Nanobody variants against a MarR family regulator from Halalkalicoccus

The target is a MarR family transcriptional regulator from Halalkalicoccus, and the chain modelled here may be only one domain of it. Proteins of this family typically bind DNA and control transcription. The binder is a nanobody, a single antibody domain that meets its target mainly through three loops, CDR1, CDR2 and CDR3. Residues are numbered sequentially along each chain shown, not by an antibody scheme.

Target sequence: MSDPVELGCELLEHCEDEALELSAAVDRLETVTTDPHLTREILDTAEKRGIITREDGLIRPRRGAFVSFESEVVTKEGEFSCRRCGAGLSTGHFIRFESGEHGPFGSSCVRKVTGRE
Starting design: QVQLVESGGGLVQPGGSLRLSCAASGFDISSAYVAWFRQAPGKEREGVSWLGRFSGIATYVDSVKDRFTISRHNANNTVYLQMNMLKPEDTAIYYCAAFDILTALIYGGDGDYWGQGTQVTVSS

The predicted pose of the binder on its target:
């Protein structure tokens, strides 16, 4: 995993929300980076690529309906900390992207970061 | 007016500890990414630690990992940097920074706020 901009764009591409608040999108991107300038770059890049549209504090992912979520999440046993909430995990959930895996997450957090709940 | 005020710096022996504080006013630190930077004499300012708005998971530059801990206390509107096992190489002016990312994304502008810095000197 070498490019947080690509990882962030892939994360947004895998979101199934019809719309989400800008604050929610930023919070999901914290699982990728805590650098706010990279967060801004991710959102700008995703918009330029047509992955999202952005209006008045709302983000609309444009391609969520064509992505199969279940085939893209894998689990691993070990000792992990959830990238979303920081909780200790014995089972990590990872989202499989073209650029690599994104995680670990707990089972509920992996759904929240992709808009499945 | 937004203001960040650092305190807690000083002179400490190698192996010692200091806790830096950064009191924020004029905005709510829960809305911002927060960070500590440092600048040693004759060197460029470098990032030390970063903490986002939500996850509570902090990032550190490798040279301070496992020795420094960033935290935020929203009730006090304050950011902290706990520095343990201090080394002479940690000698620097330490700056608190905050970035109001939501305001910057909605309204434009850079959103960066900086404190005045507090001196940390590690010497025997």

In the starting design, all three loops sit against a largely helical stretch of the target, from L22 to L43, with CDR2 also reaching the loop around R83. CDR1 contributes Y33, which lies against target V26, E30, T34 and P36. In CDR2, R53 forms a salt bridge with target D27, while F54 rests on D27 and R84. CDR3 is the greasy part: F99, I101, L102, L105 and I106 cover target L22, V26, P36 and L43, among others. The structures and the outcomes alike are computed, not measured: each verdict on binding is a prediction that rests on a score of a modelled interface.

The first variant is A104Y/D112S, both in CDR3, and it brings a predicted gain in affinity over the starting design, so both replacements are carried forward. A104 hardly reaches target R40, whereas Y104 lies against P36 and R40. D112 has only a faint contact with H37, and S112 has no lasting one. The larger aromatic side chain at 104 probably helps by covering more of the target, though the two replacements are not tested apart.

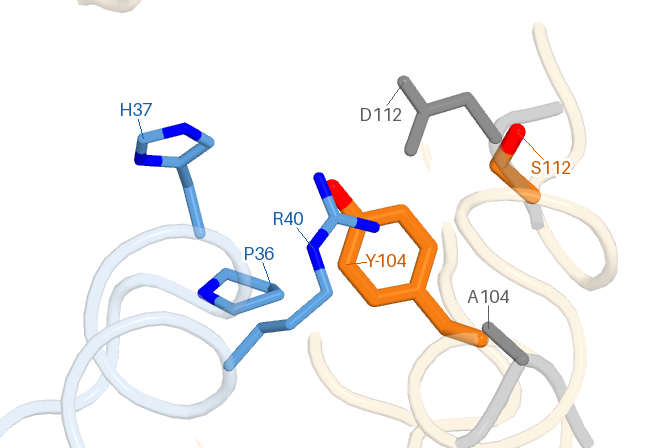
Close-up of A104Y and D112S, with the old side chains in gray, the new ones in orange and target residues P36, H37 and R40 in blue. These views use one predicted model apiece and draw its polar contacts as dashes; the text goes by what most predictions agree on, which may be fewer bonds.

Next comes Y33V/A58T, pairing CDR1 with CDR2. It likely makes a looser binder than the best design so far, which therefore stays. Y33 hydrogen-bonds to target E30 and also touches T34 and P36; V33 keeps only P36. Position 58 has no lasting contact before or after. The smaller, nonpolar valine cannot replace the tyrosine's hydrogen bond, which may contribute to the loss, but the threonine at 58 could matter as well.

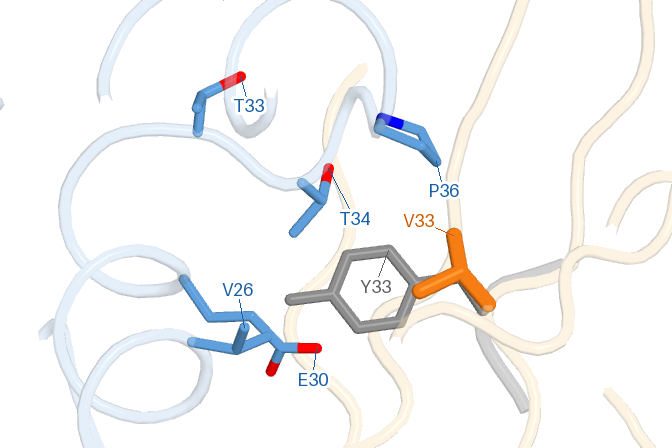
Close-up of Y33V, with target residues V26, E30, T33, T34 and P36.

F54L/F99Y changes one residue in CDR2 and one in CDR3, and leaves a binder predicted to be equally good; it is not carried forward. L54 holds the same contacts as F54, lying against target D27 and E30 with its backbone still hydrogen-bonded to E30. Y99 stays on P36 and adds a hydrogen bond to H37. Both replacements keep a sizeable, largely hydrophobic side chain in place, which fits the level result.

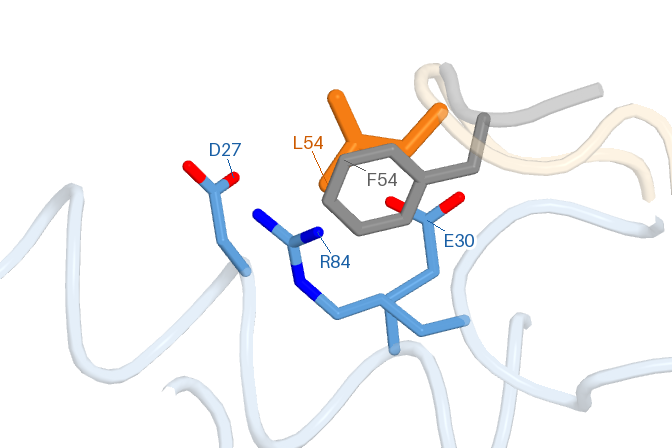
Close-up of F54L, with target residues D27, E30 and R84.

L102M/L105G, both in CDR3, is likely strongly detrimental to binding the target, and the best design so far stands. Before the change, L102 sits on target L22 and S23, and L105 covers T39, R40 and L43. The model gives no dependable placement for the variant, so its new contacts cannot be read. Glycine has no side chain with which to cover L43, a plausible part of the loss, while the share due to methionine is unknown.

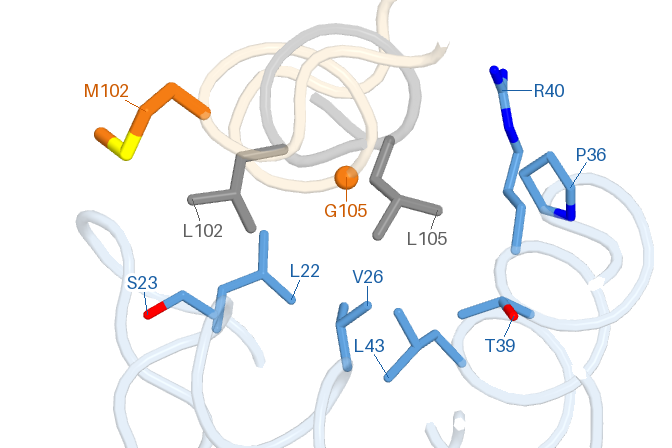
Close-up of L102M and L105G, with target residues L22, S23, V26, P36, T39, R40 and L43.

With S55T/Y104L, in CDR2 and CDR3, it seems from the prediction that the nanobody binds the target far less strongly than the best design so far, which is kept. The S55 side chain hydrogen-bonds to the backbone of target C85, and Y104 lies on P36 and R40. Again the variant has no trustworthy pose. Leucine lacks the aromatic ring and hydroxyl of tyrosine, which may count at 104, but the pair does not show which replacement does the harm.

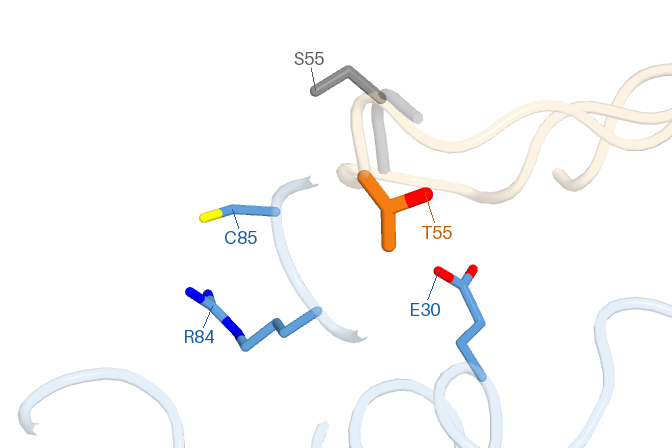
Close-up of S55T, with target residues E30, R84 and C85.

For F99M/Y104L, two CDR3 replacements, predicted affinity falls sharply and the best design so far is unchanged. F99 and Y104 both rest on target P36, with Y104 also on R40. The modelled pose is too uncertain to say what M99 and L104 touch. Both aromatic rings near the proline are gone at once, a likely contributor to the drop.

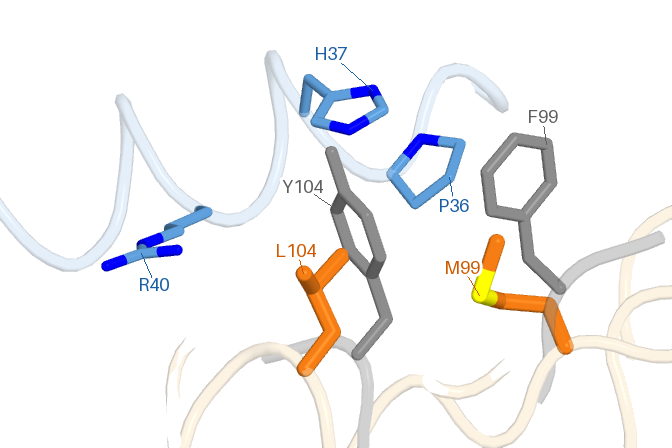
Close-up of F99M and Y104L, with target residues P36, H37 and R40.

The variant L102K/Y104F, also in CDR3, gives a predicted loss of affinity, so neither replacement is kept. L102 covers target L22 and S23, while K102 only grazes L22. F104 does well by contrast, lying on P36, H37 and R40 with a backbone hydrogen bond to R40. Placing a charged lysine where a greasy leucine met L22 is the more likely cause, since the contacts at 104 are not weakened.

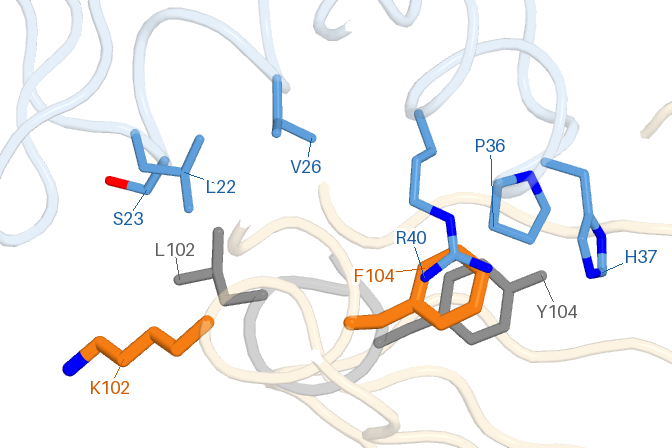
Close-up of L102K and Y104F, with target residues L22, S23, V26, P36, H37 and R40.

F54G/Y104E joins a CDR2 replacement to one in CDR3 and likely makes a far looser binder than the best design so far, which remains the reference. F54 rests on target D27 and E30, and Y104 on P36 and R40. No reliable arrangement emerges for G54 or E104. Glutamate could in principle pair with R40, yet it offers no aromatic surface to P36, and glycine removes the side chain at 54; either could contribute.

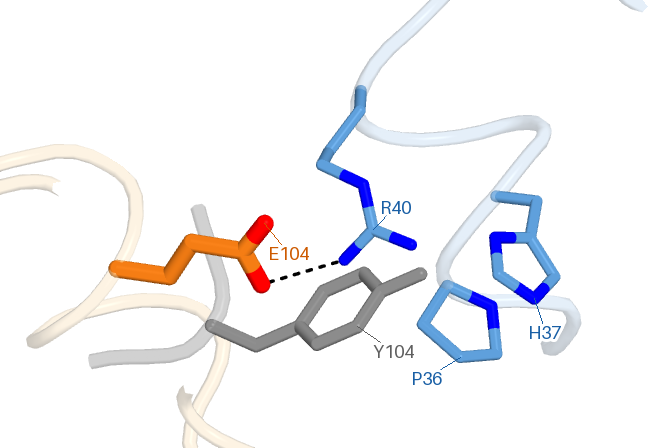
Close-up of Y104E, with target residues P36, H37 and R40.

W50F/R53K/G109R, two replacements in CDR2 and one in CDR3, leaves a binder predicted to be as good as before, and the best design so far stays. F50 keeps the aromatic contact with target T34 and D35 and adds P36. K53 loses the salt bridges that R53 makes with D27 and E30 but keeps the backbone hydrogen bond to E30. R109 finds no lasting partner. Gains around the ring at 50 may offset the missing salt bridges.

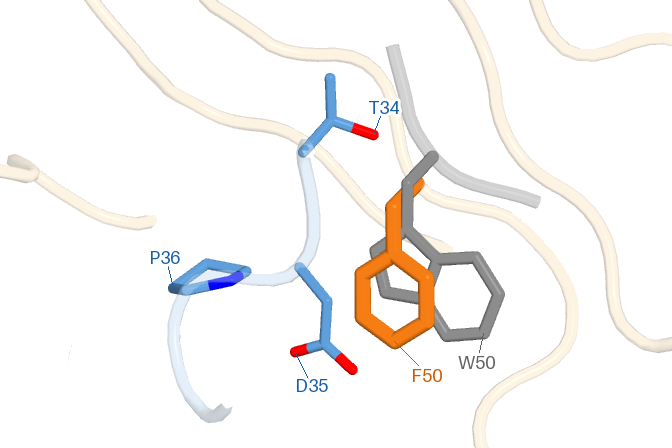
Close-up of W50F, with target residues T34, D35 and P36.

Y33V/F54G, in CDR1 and CDR2, is likely neutral for binding the target, and it is not carried forward. V33 again keeps P36 and gives up the hydrogen bond to target E30. G54 loses every lasting contact, including those with D27 and E30. Elsewhere W50 reaches P36, and the side chain of S55 hydrogen-bonds to E30. These new contacts perhaps make up for the lost ones.

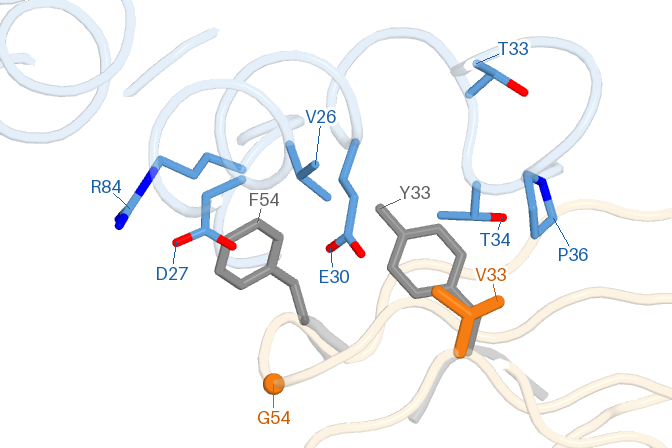
Close-up of Y33V and F54G, with target residues V26, D27, E30, T33, T34, P36 and R84.

A32Y/S55T/I57N has one replacement in CDR1 and two in CDR2. It seems, by prediction, to bind the target more strongly than the best design so far, and all three are carried forward. T55 hydrogen-bonds to target E30 through both backbone and side chain, and also touches R84. I57 lies against R83, while the N57 side chain hydrogen-bonds to the backbone of E30 and R83. Position 32 has no lasting contact either way. Polar side chains probably suit this polar edge, though the trio cannot be divided.

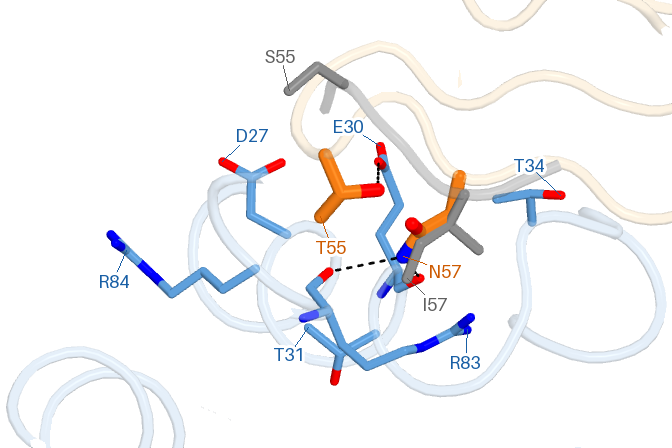
Close-up of S55T and I57N, the old binder laid onto the new pose, with target residues D27, E30, T31, T34, R83 and R84.

For W50L/A58T, both in CDR2, predicted affinity falls sharply, and the best design so far holds. W50 lies on target T34, D35 and P36 with a backbone hydrogen bond to T34, but L50 touches only T34. T58 gains nothing lasting, and the neighbouring T59 loses its hydrogen bonds to T34. Leucine is smaller than tryptophan and not aromatic, which likely explains the lost cover; the threonine at 58 may add to the damage.

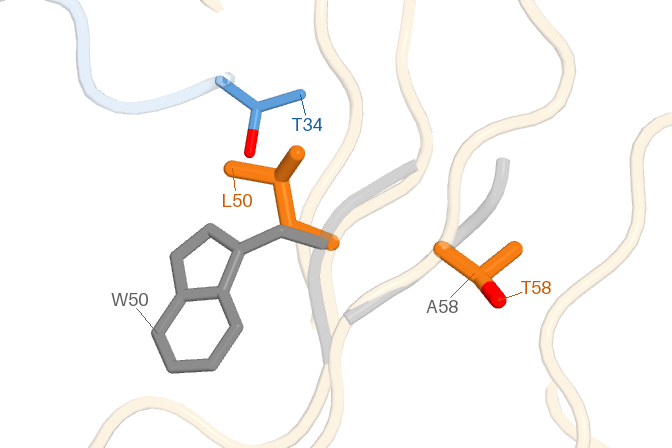
Close-up of W50L and A58T, the old binder laid onto the new pose, with target residue T34.

The variant L51F/L105T, spanning CDR2 and CDR3, carries a large predicted loss of affinity and is dropped. L51 has only a slight contact with target T34, whereas L105 covers T39, R40 and L43. The new pose is not dependable enough to read. Threonine is smaller and more polar than leucine, a poorer match for L43, but a part played by F51 cannot be excluded.

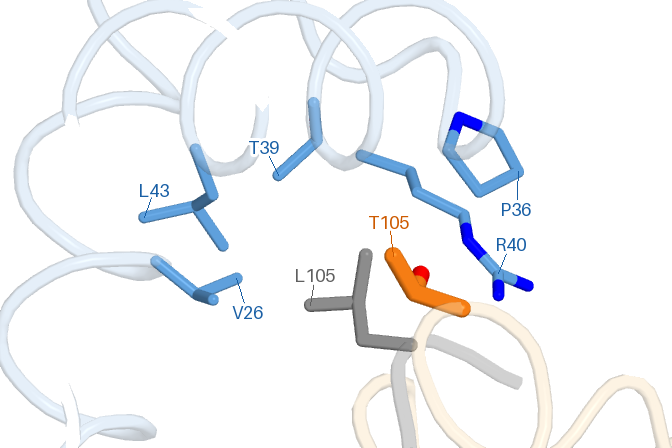
Close-up of L105T, with target residues V26, P36, T39, R40 and L43.

T59L/L105E, in CDR2 and CDR3, likely makes a looser binder than the best design so far, which is retained. T59 hydrogen-bonds to target T34, but L59 has only faint contacts there. E105 forms a salt bridge with R54 and still touches R40 and L43, yet it sits near D44, which carries the same charge. Leucine cannot form the side-chain hydrogen bonds of T59, a probable part of the loss.

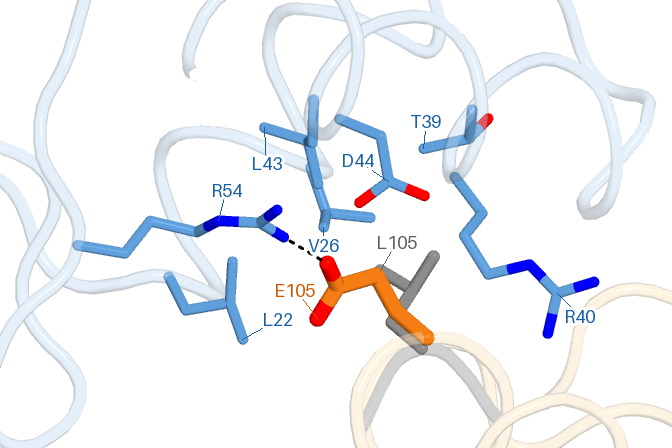
Close-up of L105E, with target residues L22, V26, T39, R40, L43, D44 and R54.

F54R/N57R puts two arginines in CDR2 and leaves a binder predicted to be much weaker, so the best design so far is unchanged. R54 does form a salt bridge with target D27, but the backbone hydrogen bond to E30 and the contact with R84 disappear. R57 loses the hydrogen bonds of N57 and lies near R83. Repulsion between those like charges may well outweigh the new salt bridge.

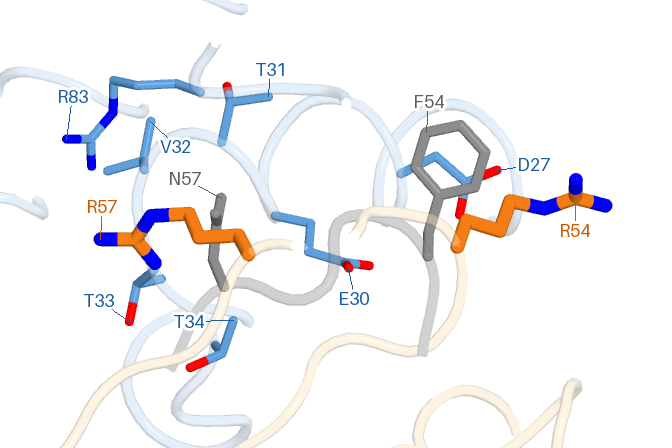
Close-up of F54R and N57R, with target residues D27, E30, T31, V32, T33, T34 and R83.

S30N/Y33V, both in CDR1, is likely beneficial for binding the target, and the two replacements are carried forward. Position 30 has no lasting contact before or after. V33 stays on target P36 but gives up the hydrogen bond to E30, while F99 regains contact with P36. The listed contacts do not really explain the gain, because more is visibly lost than won.

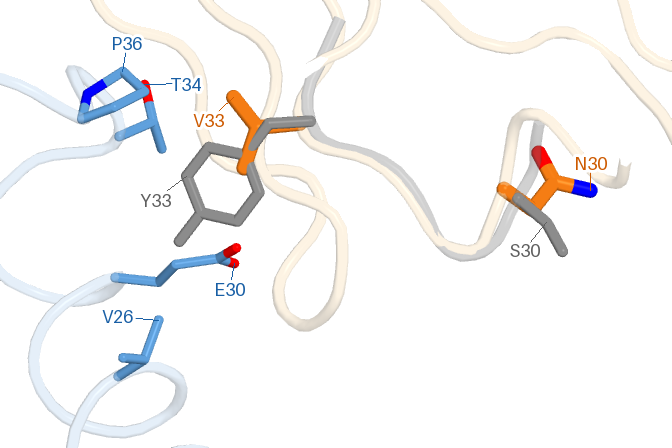
Close-up of S30N and Y33V, with target residues V26, E30, T34 and P36.

With A58K/I101V, in CDR2 and CDR3, it seems from the prediction that the nanobody binds the target far less strongly than the best design so far, which stays. K58 has the same faint contact with T34 as A58. I101 touches V26 and P36, but V101 keeps only V26. Valine's smaller side chain may explain the lost proline contact, though hardly the whole drop; CDR2 also loses backbone hydrogen bonds to E30.

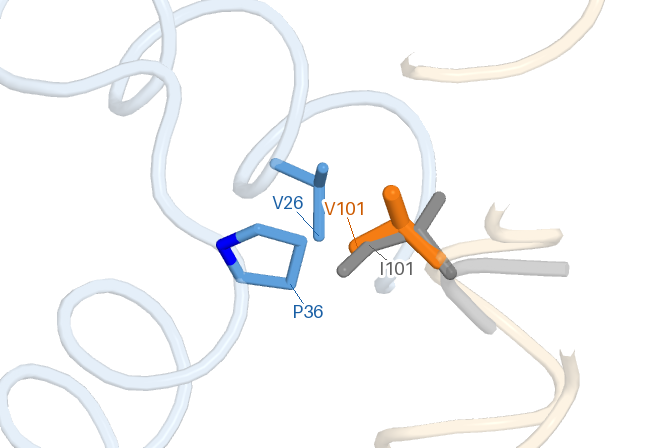
Close-up of I101V, with target residues V26 and P36.

For G56S/N57I/T59S, all in CDR2, predicted affinity falls by a large margin, and none of the three is kept. S56 makes only slight contacts. I57 touches target T31, T34 and R83 but loses the hydrogen bonds of N57 to the backbone of E30 and R83. S59 keeps just one of the hydrogen bonds to T34. Isoleucine cannot hydrogen-bond through its side chain, a likely part of the loss.

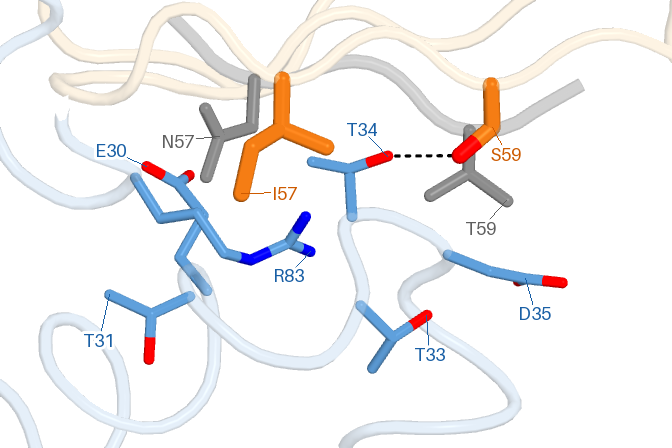
Close-up of N57I and T59S, with target residues E30, T31, T33, T34, D35 and R83.

The overall best is therefore the S30N/Y33V variant, which also carries A32Y, S55T, I57N, A104Y and D112S. It is predicted to bind far better than the starting design, though confidence in its modelled interface is only moderate.

Final design: QVQLVESGGGLVQPGGSLRLSCAASGFDINSYVVAWFRQAPGKEREGVSWLGRFTGNATYVDSVKDRFTISRHNANNTVYLQMNMLKPEDTAIYYCAAFDILTYLIYGGDGSYWGQGTQVTVSS

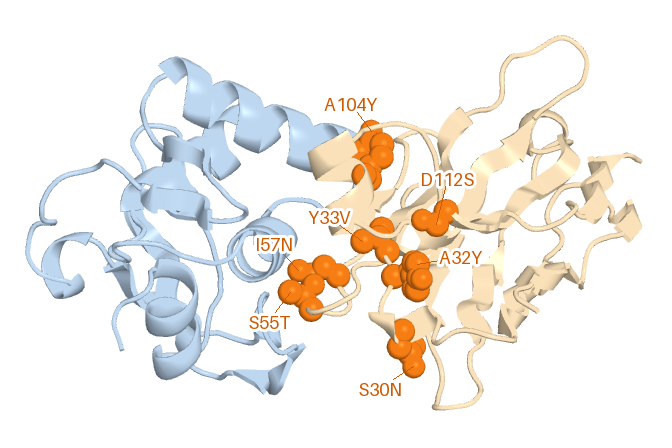
The whole final complex, with the target in pale blue, the binder in pale orange and the side chains that differ from the start as orange spheres.

Taken together, the predictions favor a binder that is greasy in CDR3 and polar at the edge of CDR2. Leucine suits binder positions 102 and 105, facing target L22 and L43: every replacement tried there belongs to a losing variant, whether smaller, polar or charged. Position 104 favors tyrosine over alanine, and leucine and glutamate there appear only in large losses. Position 99 tolerates phenylalanine or tyrosine beside P36, and position 50 wants an aromatic ring over T34, D35 and P36.

In CDR2, threonine at 55 and 59 and asparagine at 57 offer hydrogen bonds to E30, T34 and R83. Threonine at 55 is not safe in every company, however, since it also appears in a losing pair. R53 pairs with D27, but lysine is tolerated. Position 54 is fairly forgiving, as leucine and even glycine can leave the prediction level. Valine at 33 has lost, held level and gained with different partners, so its own worth is open.

What to avoid is arginine at 57 near R83, polar or charged side chains against L22 and L43, and, more tentatively, any change at A58, since threonine and lysine there occur only in losing variants. Because replacements were always made in groups, these are leanings, not isolated effects.